Editing a minibinder against a SAV0927 family protein

The target is a SAV0927 family protein from Gracilibacillus.

Target sequence: MKKLTLSYIKDEKQNSETRLISFIGNTIRFDLAIIQSPLFHPDLLVIDLNTNKYSKIQLDTLLEPNYVEHTFQYNEMEADDIKKYLSPIIAAYK

Starting binder: SKKMKKSFKDAIKDDPKRLENLAIIAFNFKKDPAKFVKYFQKDNKSKKPVLQSIYKMILETLSPEELKDPKKVEEVFREVIDAGEEVLKEQ

Structure prediction before any mutation:
Amino acid sequence: MKKLTLSYIKDEKQNSETRLISFIGNTIRFDLAIIQSPLFHPDLLVIDLNTNKYSKIQLDTLLEPNYVEHTFQYNEMEADDIKKYLSPIIAAYK
Amino acid sequence: SKKMKKSFKDAIKDDPKRLENLAIIAFNFKKDPAKFVKYFQKDNKSKKPVLQSIYKMILETLSPEELKDPKKVEEVFREVIDAGEEVLKEQ
């Protein structure tokens, strides 16, 4: 019988809130999971459920030129869509 | 061309995600064609198969000079959308 010995630098459990939103953009439907956790504060973790790409986002990084384009592999139309729909959610996050 | 339209239809007919994207694009294009075409021509980073296919057909149909005329781009865009909607109706 093998003895399993593992060491973790950190091993924590924390409750988080997951907000699921779906909306129709200019060219595609978006399905996003938005995760709020003390582990990421002040960022929100945003996951595109159709592509499995994700990013930690604050309002300034959401609006930064080319940020969501690179992290989510969005074109300009898709980036404009996500900025429009996420801005009020992120702005309301404390 | 007829060959290009067939290739486009074949690319979307067996892909539910491409069919959904086509429906969204068609809806937004028809809502304000001039605005949508202007927005579409501005976007040079597209990696989405449906938009790339439409862009390719436009480039193969129009000369570089004609591409500067938004009305000519709109005409070809409409032809491509109409072809794609034939596939949607078959679903």

All structures and effects on binding described here are computed predictions, not measurements.

True or false: Y39->K is predicted to strengthen binding? The binder's Y39, in helix 3, rests against target M77 and hydrogen-bonds to target D80. False; predicted binding gets much weaker. The mutant has no reliable placement on the target. Lysine could in principle pair with aspartate, but probably cannot replace a ring lying against methionine. The starting binder remains the template, the best design so far and the one that receives the next edit.

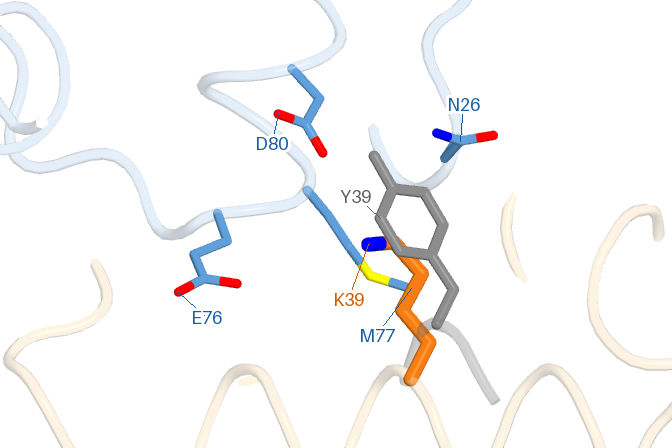
Y39->K beside target E76, M77 and D80, with the old side chain gray, the new one orange and target residues blue. Each close-up shows one of several predicted models, with close polar atoms joined by dashes; the text counts only contacts that most of the models share.

Is the I24->W mutant a weaker or stronger partner? The binder's I24, in helix 2, nestles among target I24, T27, I28 and R29. Much weaker, the prediction says. No convincing complex forms, which suggests that tryptophan is too bulky for this niche.

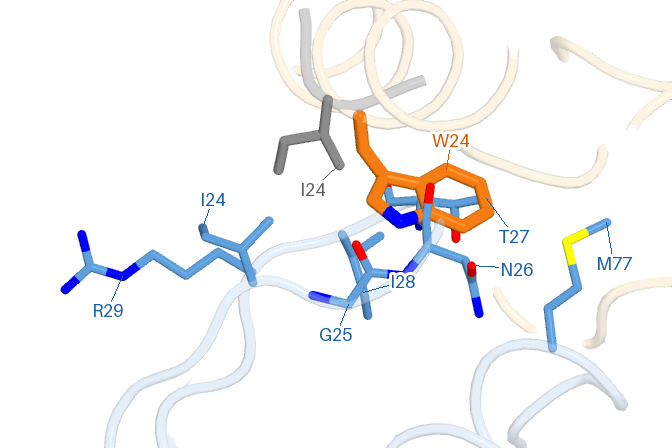
I24->W overlaid on the template's pose, near target I24, T27, I28 and R29.

Would N28->D/D43->Y be a gain or a loss? The binder's N28, in helix 2, hydrogen-bonds to the backbone of target G25 and N26, while its loop residue D43 hydrogen-bonds to target N75 and the backbone of E76 and M77. A large predicted loss. The mutant's position on the target is uncertain, and neither edit can be blamed alone.

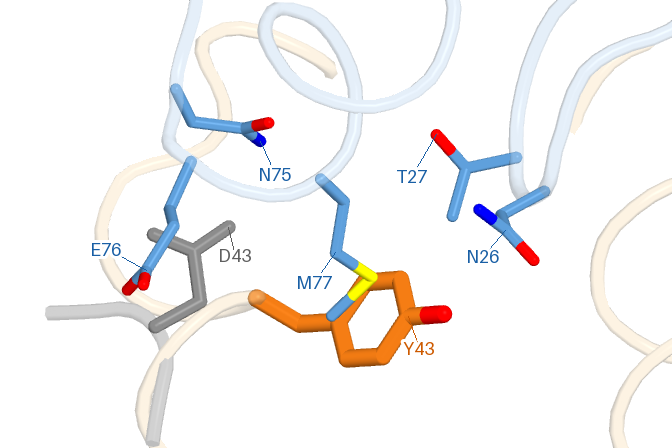
D43->Y overlaid on the template's pose, near target N75, E76 and M77.

How does N21->L change affinity? The binder's N21, in helix 2, leans on target I28. It is predicted to lower it sharply. Leucine looks like a natural neighbor for isoleucine, yet no dependable arrangement emerges, so the site may need something smaller or more polar.

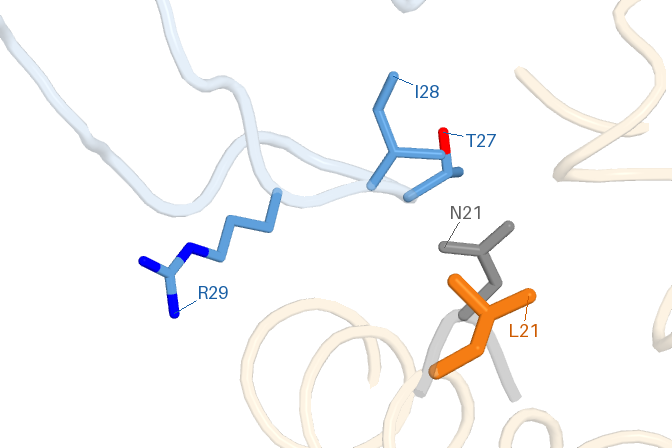
N21->L beside target T27, I28 and R29.

Does N28->H, which replaces the binder's link to the backbone of target G25 and N26, bring stronger predicted binding than the template's? No, predicted binding weakens greatly. The mutant cannot be placed with confidence. Histidine can form hydrogen bonds, but its ring may not meet this target loop as a compact amide does.

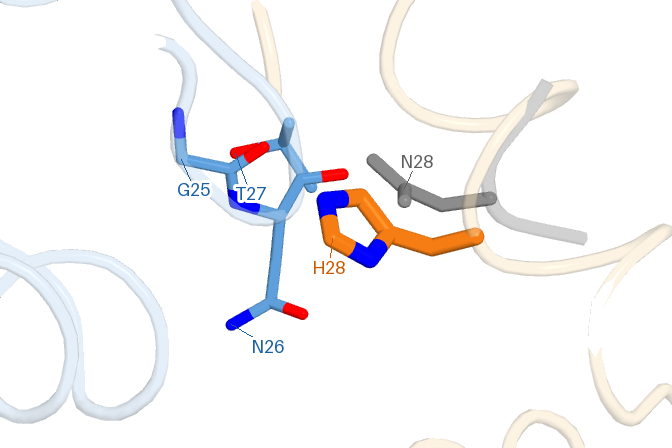
N28->H overlaid on the template's pose, near target G25, N26 and T27.

What's the verdict on D43->W, which replaces the binder aspartate that hydrogen-bonds along target N75, E76 and M77? Favorable: stronger predicted binding, and this mutant becomes the template. The tryptophan only grazes target N75 and M77. Elsewhere, binder F36 now meets target N26 and M77, binder Y39 reaches target E76, and binder N21 leaves target I28. The benefit may come from helix 3 settling differently, more than from any grip by the tryptophan.

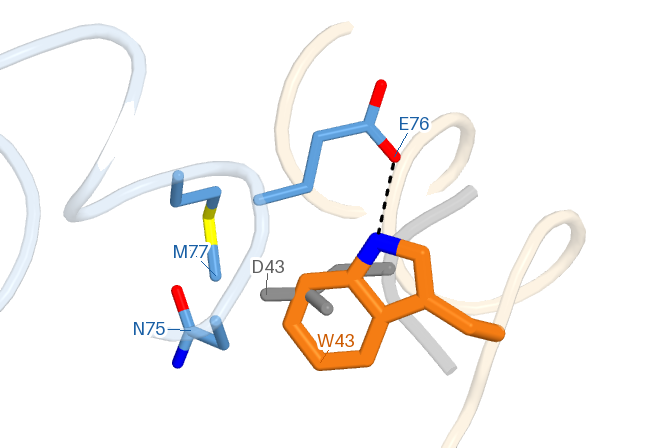
D43->W beside target N75, E76 and M77.

True or false: K48->Q/S53->A is expected to strengthen binding? The binder's loop residue K48 touches target I28 and forms a salt bridge with target E78, while its S53, in helix 4, has no lasting target contact. True, predicted binding improves, and both edits are kept. Q48 stays against target I28 and hydrogen-bonds to the backbone of target T27, A53 remains out of contact, and binder K47 gains a hydrogen bond to target Q73. A neutral amide may suit this spot, though the two edits' contributions cannot be separated.

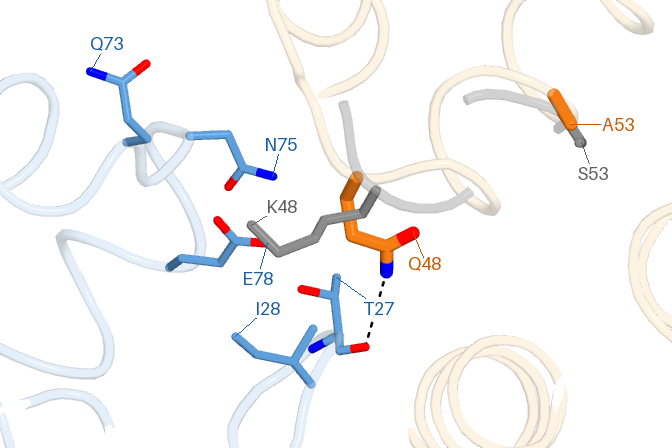
K48->Q/S53->A, with target T27, I28, Q73 and E78.

Is the K47->Q mutant a weaker or stronger partner? This binder loop lysine makes the new hydrogen bond to target Q73. Stronger, by prediction, so Q47 joins the template. It simply rests against target Q73, but helix 2 engages further: binder K17 hydrogen-bonds to target N50, binder E20 forms a salt bridge with target R29, and binder N21 bonds to that arginine's backbone. These gains plausibly outweigh the hydrogen bonds lost from binder S46 to target N75 and from binder Q48 to target T27.

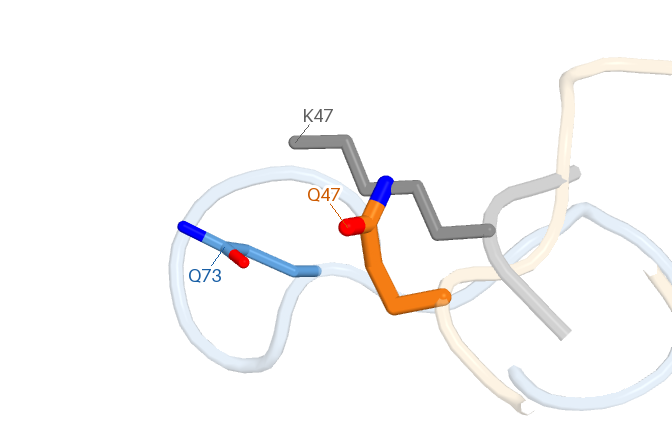
K47->Q beside target Q73.

Would N21->H be a gain or a loss? The binder's N21 now touches target I28 and hydrogen-bonds to the backbone of target R29. A heavy loss in computed binding. H21 keeps the I28 contact but not the hydrogen bond, although binder Q48 regains its bond to target T27. Since leucine also fared badly, larger side chains may fit poorly here.

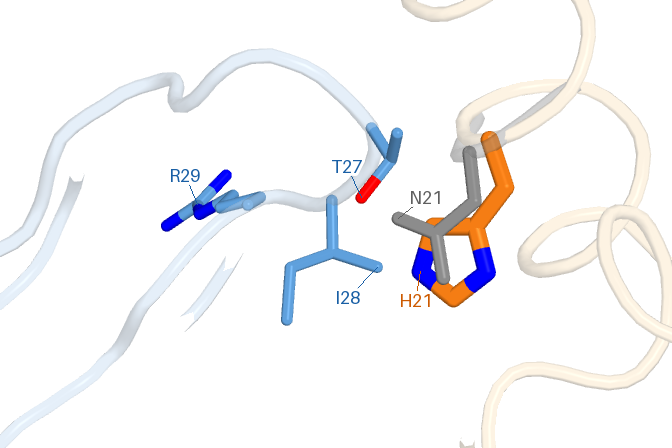
N21->H beside target T27, I28 and R29.

How does N28->H change affinity in the current template, where binder N28 still holds the backbone of target G25 and N26? It is again expected to lower it steeply. This time the contacts can be read: histidine keeps the bond to target N26 but misses G25. Asparagine's geometry seems better matched to this stretch of backbone.

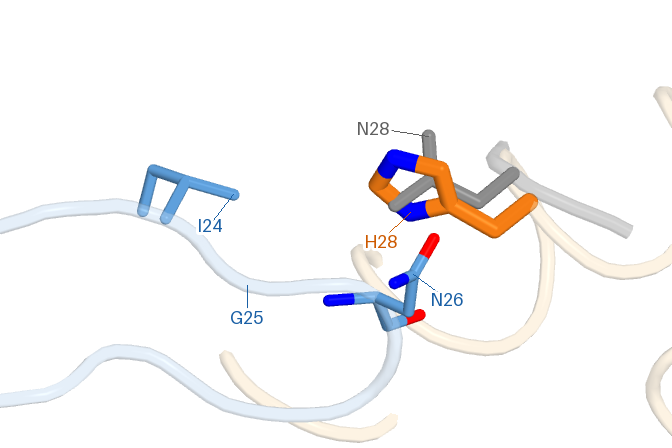
N28->H beside target I24, G25 and N26.

Does L51->F bring stronger predicted binding than the template's? The binder's L51, in helix 4, sits against target T27. No, modelled binding is far weaker. Phenylalanine still touches T27, but binder N21 loses its bond to the backbone of target R29. The larger ring may nudge the binder out of position, though so small a contact change hardly explains the drop.

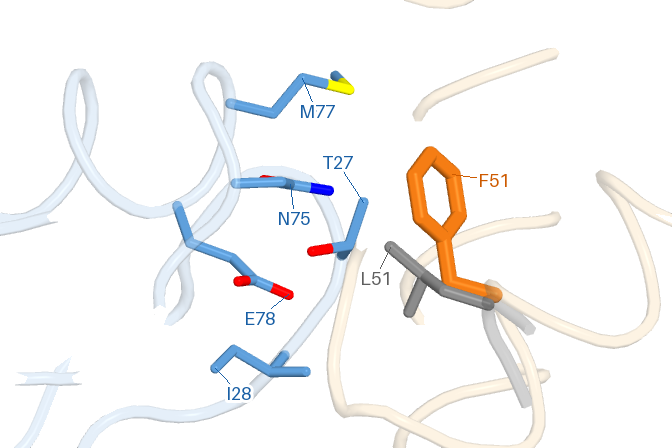
L51->F with target T27, I28 and M77.

What's the verdict on K35->R, at a binder helix 3 position that lies against target M77? Unfavorable: much weaker predicted binding. Arginine leaves M77 and only brushes target N26. The charge is unchanged, so the difference probably lies in how the broader tip fits.

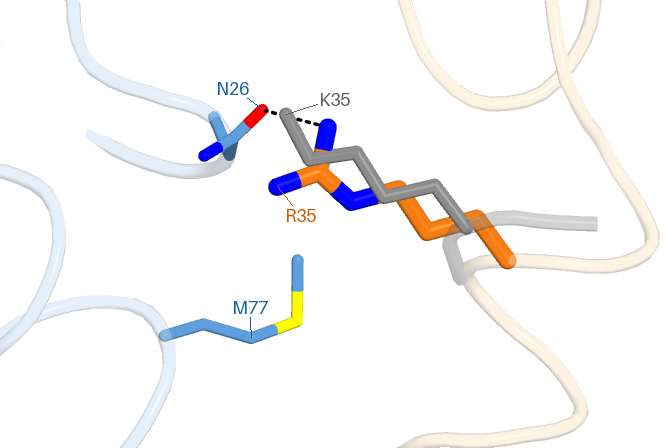
K35->R beside target N26 and M77.

True or false: W43->D/Q48->N is expected to strengthen binding? In the binder's loop, W43 skims target N75 and Q48 rests on target I28. False; predicted binding is essentially unchanged, and the template stays. D43 lightly touches target N75 and E76, N48 keeps the I28 contact, and the backbone of binder K45 gains a hydrogen bond to target N75. Meanwhile binder E20 loses its salt bridge to target R29, and binder N21 lets go of target I28 and R29. The gains and losses may cancel.

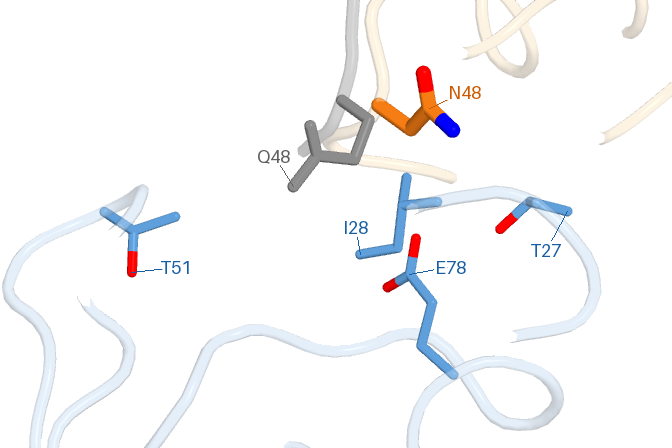
Q48->N with target T27, I28 and E78.

Is the mutant with W43->D alone a weaker or stronger partner? The outgoing binder tryptophan has only its faint contact with target N75. Stronger, the prediction says, and aspartate returns to the template. D43 makes little contact itself, but the backbone of binder K45 again bonds to target N75. Binder N21 loses its bond to target R29, and binder S46 its contacts with target N75 and E78. The preference at position 43 has reversed, perhaps because the loop now carries glutamines at 47 and 48. This mutant differs from the previous one only at 48, so glutamine appears better there than the shorter asparagine.

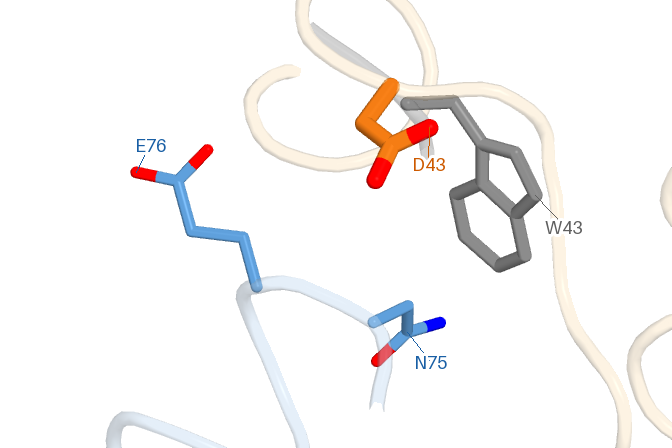
W43->D beside target N75 and E76.

Would K42->L be a gain or a loss? The binder's K42, in helix 3, forms a salt bridge with target E76. A large predicted loss. Leucine scarcely reaches the glutamate and has no charge to offer it, so the missing salt bridge is the likely cost.

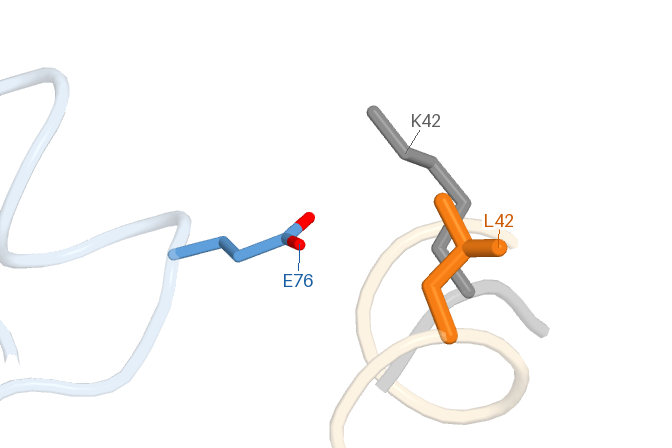
K42->L beside target E76.

How does F36->R change affinity? The binder's F36, in helix 3, lies against target N26, T27 and M77. Computed affinity falls a long way. Arginine still touches target N26 and M77 and bonds to the N26 backbone, but gives up T27. Binder K35 loses a hydrogen bond it has in this template to target N26, and binder D43 bonds to the backbone of target E76 while coming close to its like charge. That repulsion, and a charge in place of a nonpolar ring, may outweigh the new bonds.

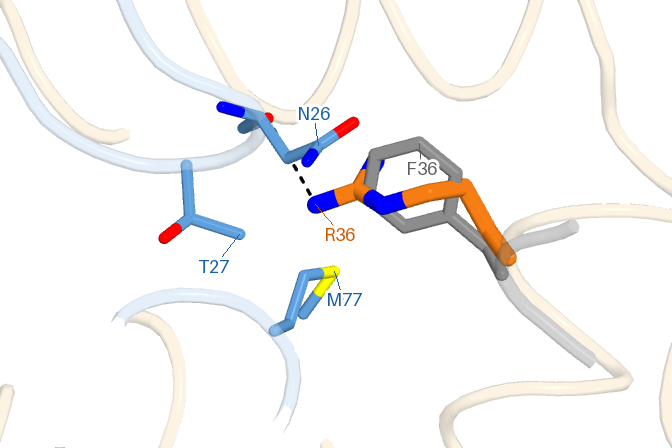
F36->R beside target N26, T27 and M77.

Does Y39->T/Q48->D bring stronger computed binding than the template's? Binder Y39 spans target E76, M77 and D80, hydrogen-bonding to the last, while binder Q48 touches target I28 and once more bonds to the T27 backbone. No, predicted binding weakens severely. T39 touches target N75 and M77, D48 stays on target I28, and both hydrogen bonds disappear. Among other shifts, binder I25 slides from target T27 to I28, and binder E20 leaves target R29. Both replacements may be too short, but their effects cannot be separated.

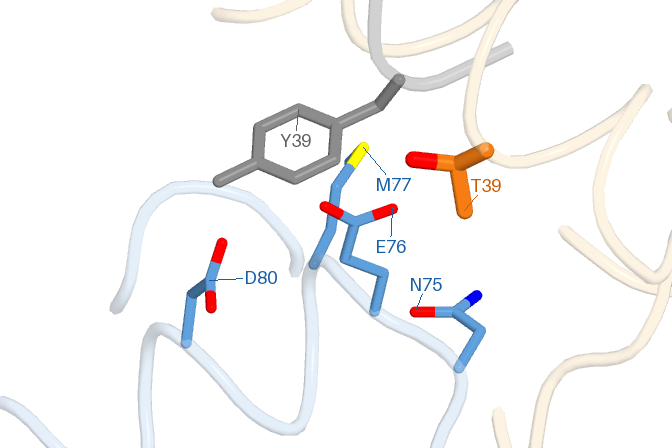
Y39->T beside target N75, E76, M77 and D80.

What's the verdict on Y55->N, at a binder helix 4 position that only just reaches target N75 and M77? Unfavorable: far weaker modelled binding. N55 has no lasting target contact, while binder S46 gains a bond to target E78 and binder Q47 touches target Q73. The contacts do not explain the drop; perhaps the tyrosine supports the binder's own fold.

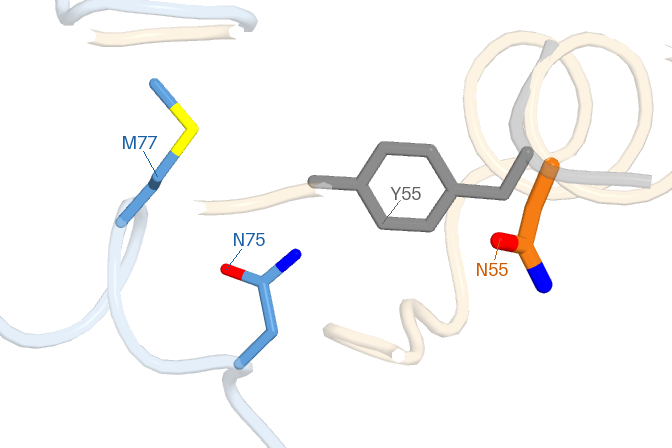
Y55->N with target N75 and M77.

True or false: K17->D/K35->E is expected to strengthen binding? The binder's K17, in helix 2, hydrogen-bonds to target N50, and its K35 to target N26. False; predicted binding is much weaker. Neither new residue keeps hold of the target, and binder N21 loses contact with target I28. Shorter reach or reversed charge near a surface with several acidic residues could be responsible, at either position.

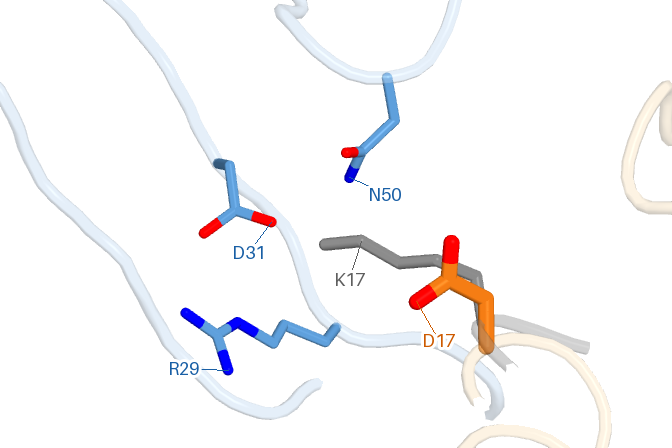
K17->D with target R29, D31 and N50.

The best design overall is the template made by the lone W43->D edit. With position 43 restored, it differs from the start by K47->Q/K48->Q/S53->A. It is predicted to bind far better than the starting binder, with a confidently modelled interface.

Final binder: SKKMKKSFKDAIKDDPKRLENLAIIAFNFKKDPAKFVKYFQKDNKSQQPVLQAIYKMILETLSPEELKDPKKVEEVFREVIDAGEEVLKEQ

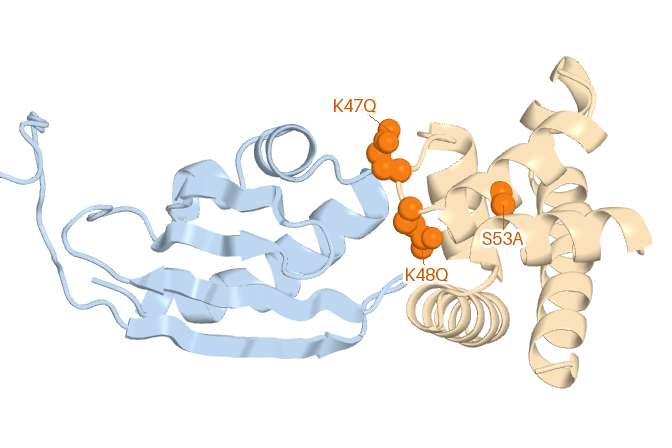
The final complex, with the target pale blue, the binder pale orange and side chains that differ from the start as orange spheres.

The predictions favor a binder that holds two patches of this target, I24 through R29 and N75 through D80. Against the first, they favor modestly sized side chains on the binder: aliphatic I24, I25 and L51 around target T27, asparagine at 21 against target I28, and asparagine at 28 to bond with the backbone of target G25 and N26. Binder lysines 17 and 35 add hydrogen bonds to target N50 and N26, although K17 was never edited alone.

Against the second patch, they favor the binder's aromatic F36 and Y39 on target M77, with the tyrosine also bonding to target D80, and a positive charge at binder position 42 opposite target E76. Binder Y55 is worth keeping despite its minimal contact. Every predicted improvement involves the binder's loop, where the best design has glutamines at 47 and 48 and the preference at 43 depends on the surrounding sequence. The predictions argue against adding bulk at binder positions 21, 24, 28 and 51, replacing the aromatic rings at 36, 39 and 55 with polar or charged groups, and giving up the lysines at 35 and 42.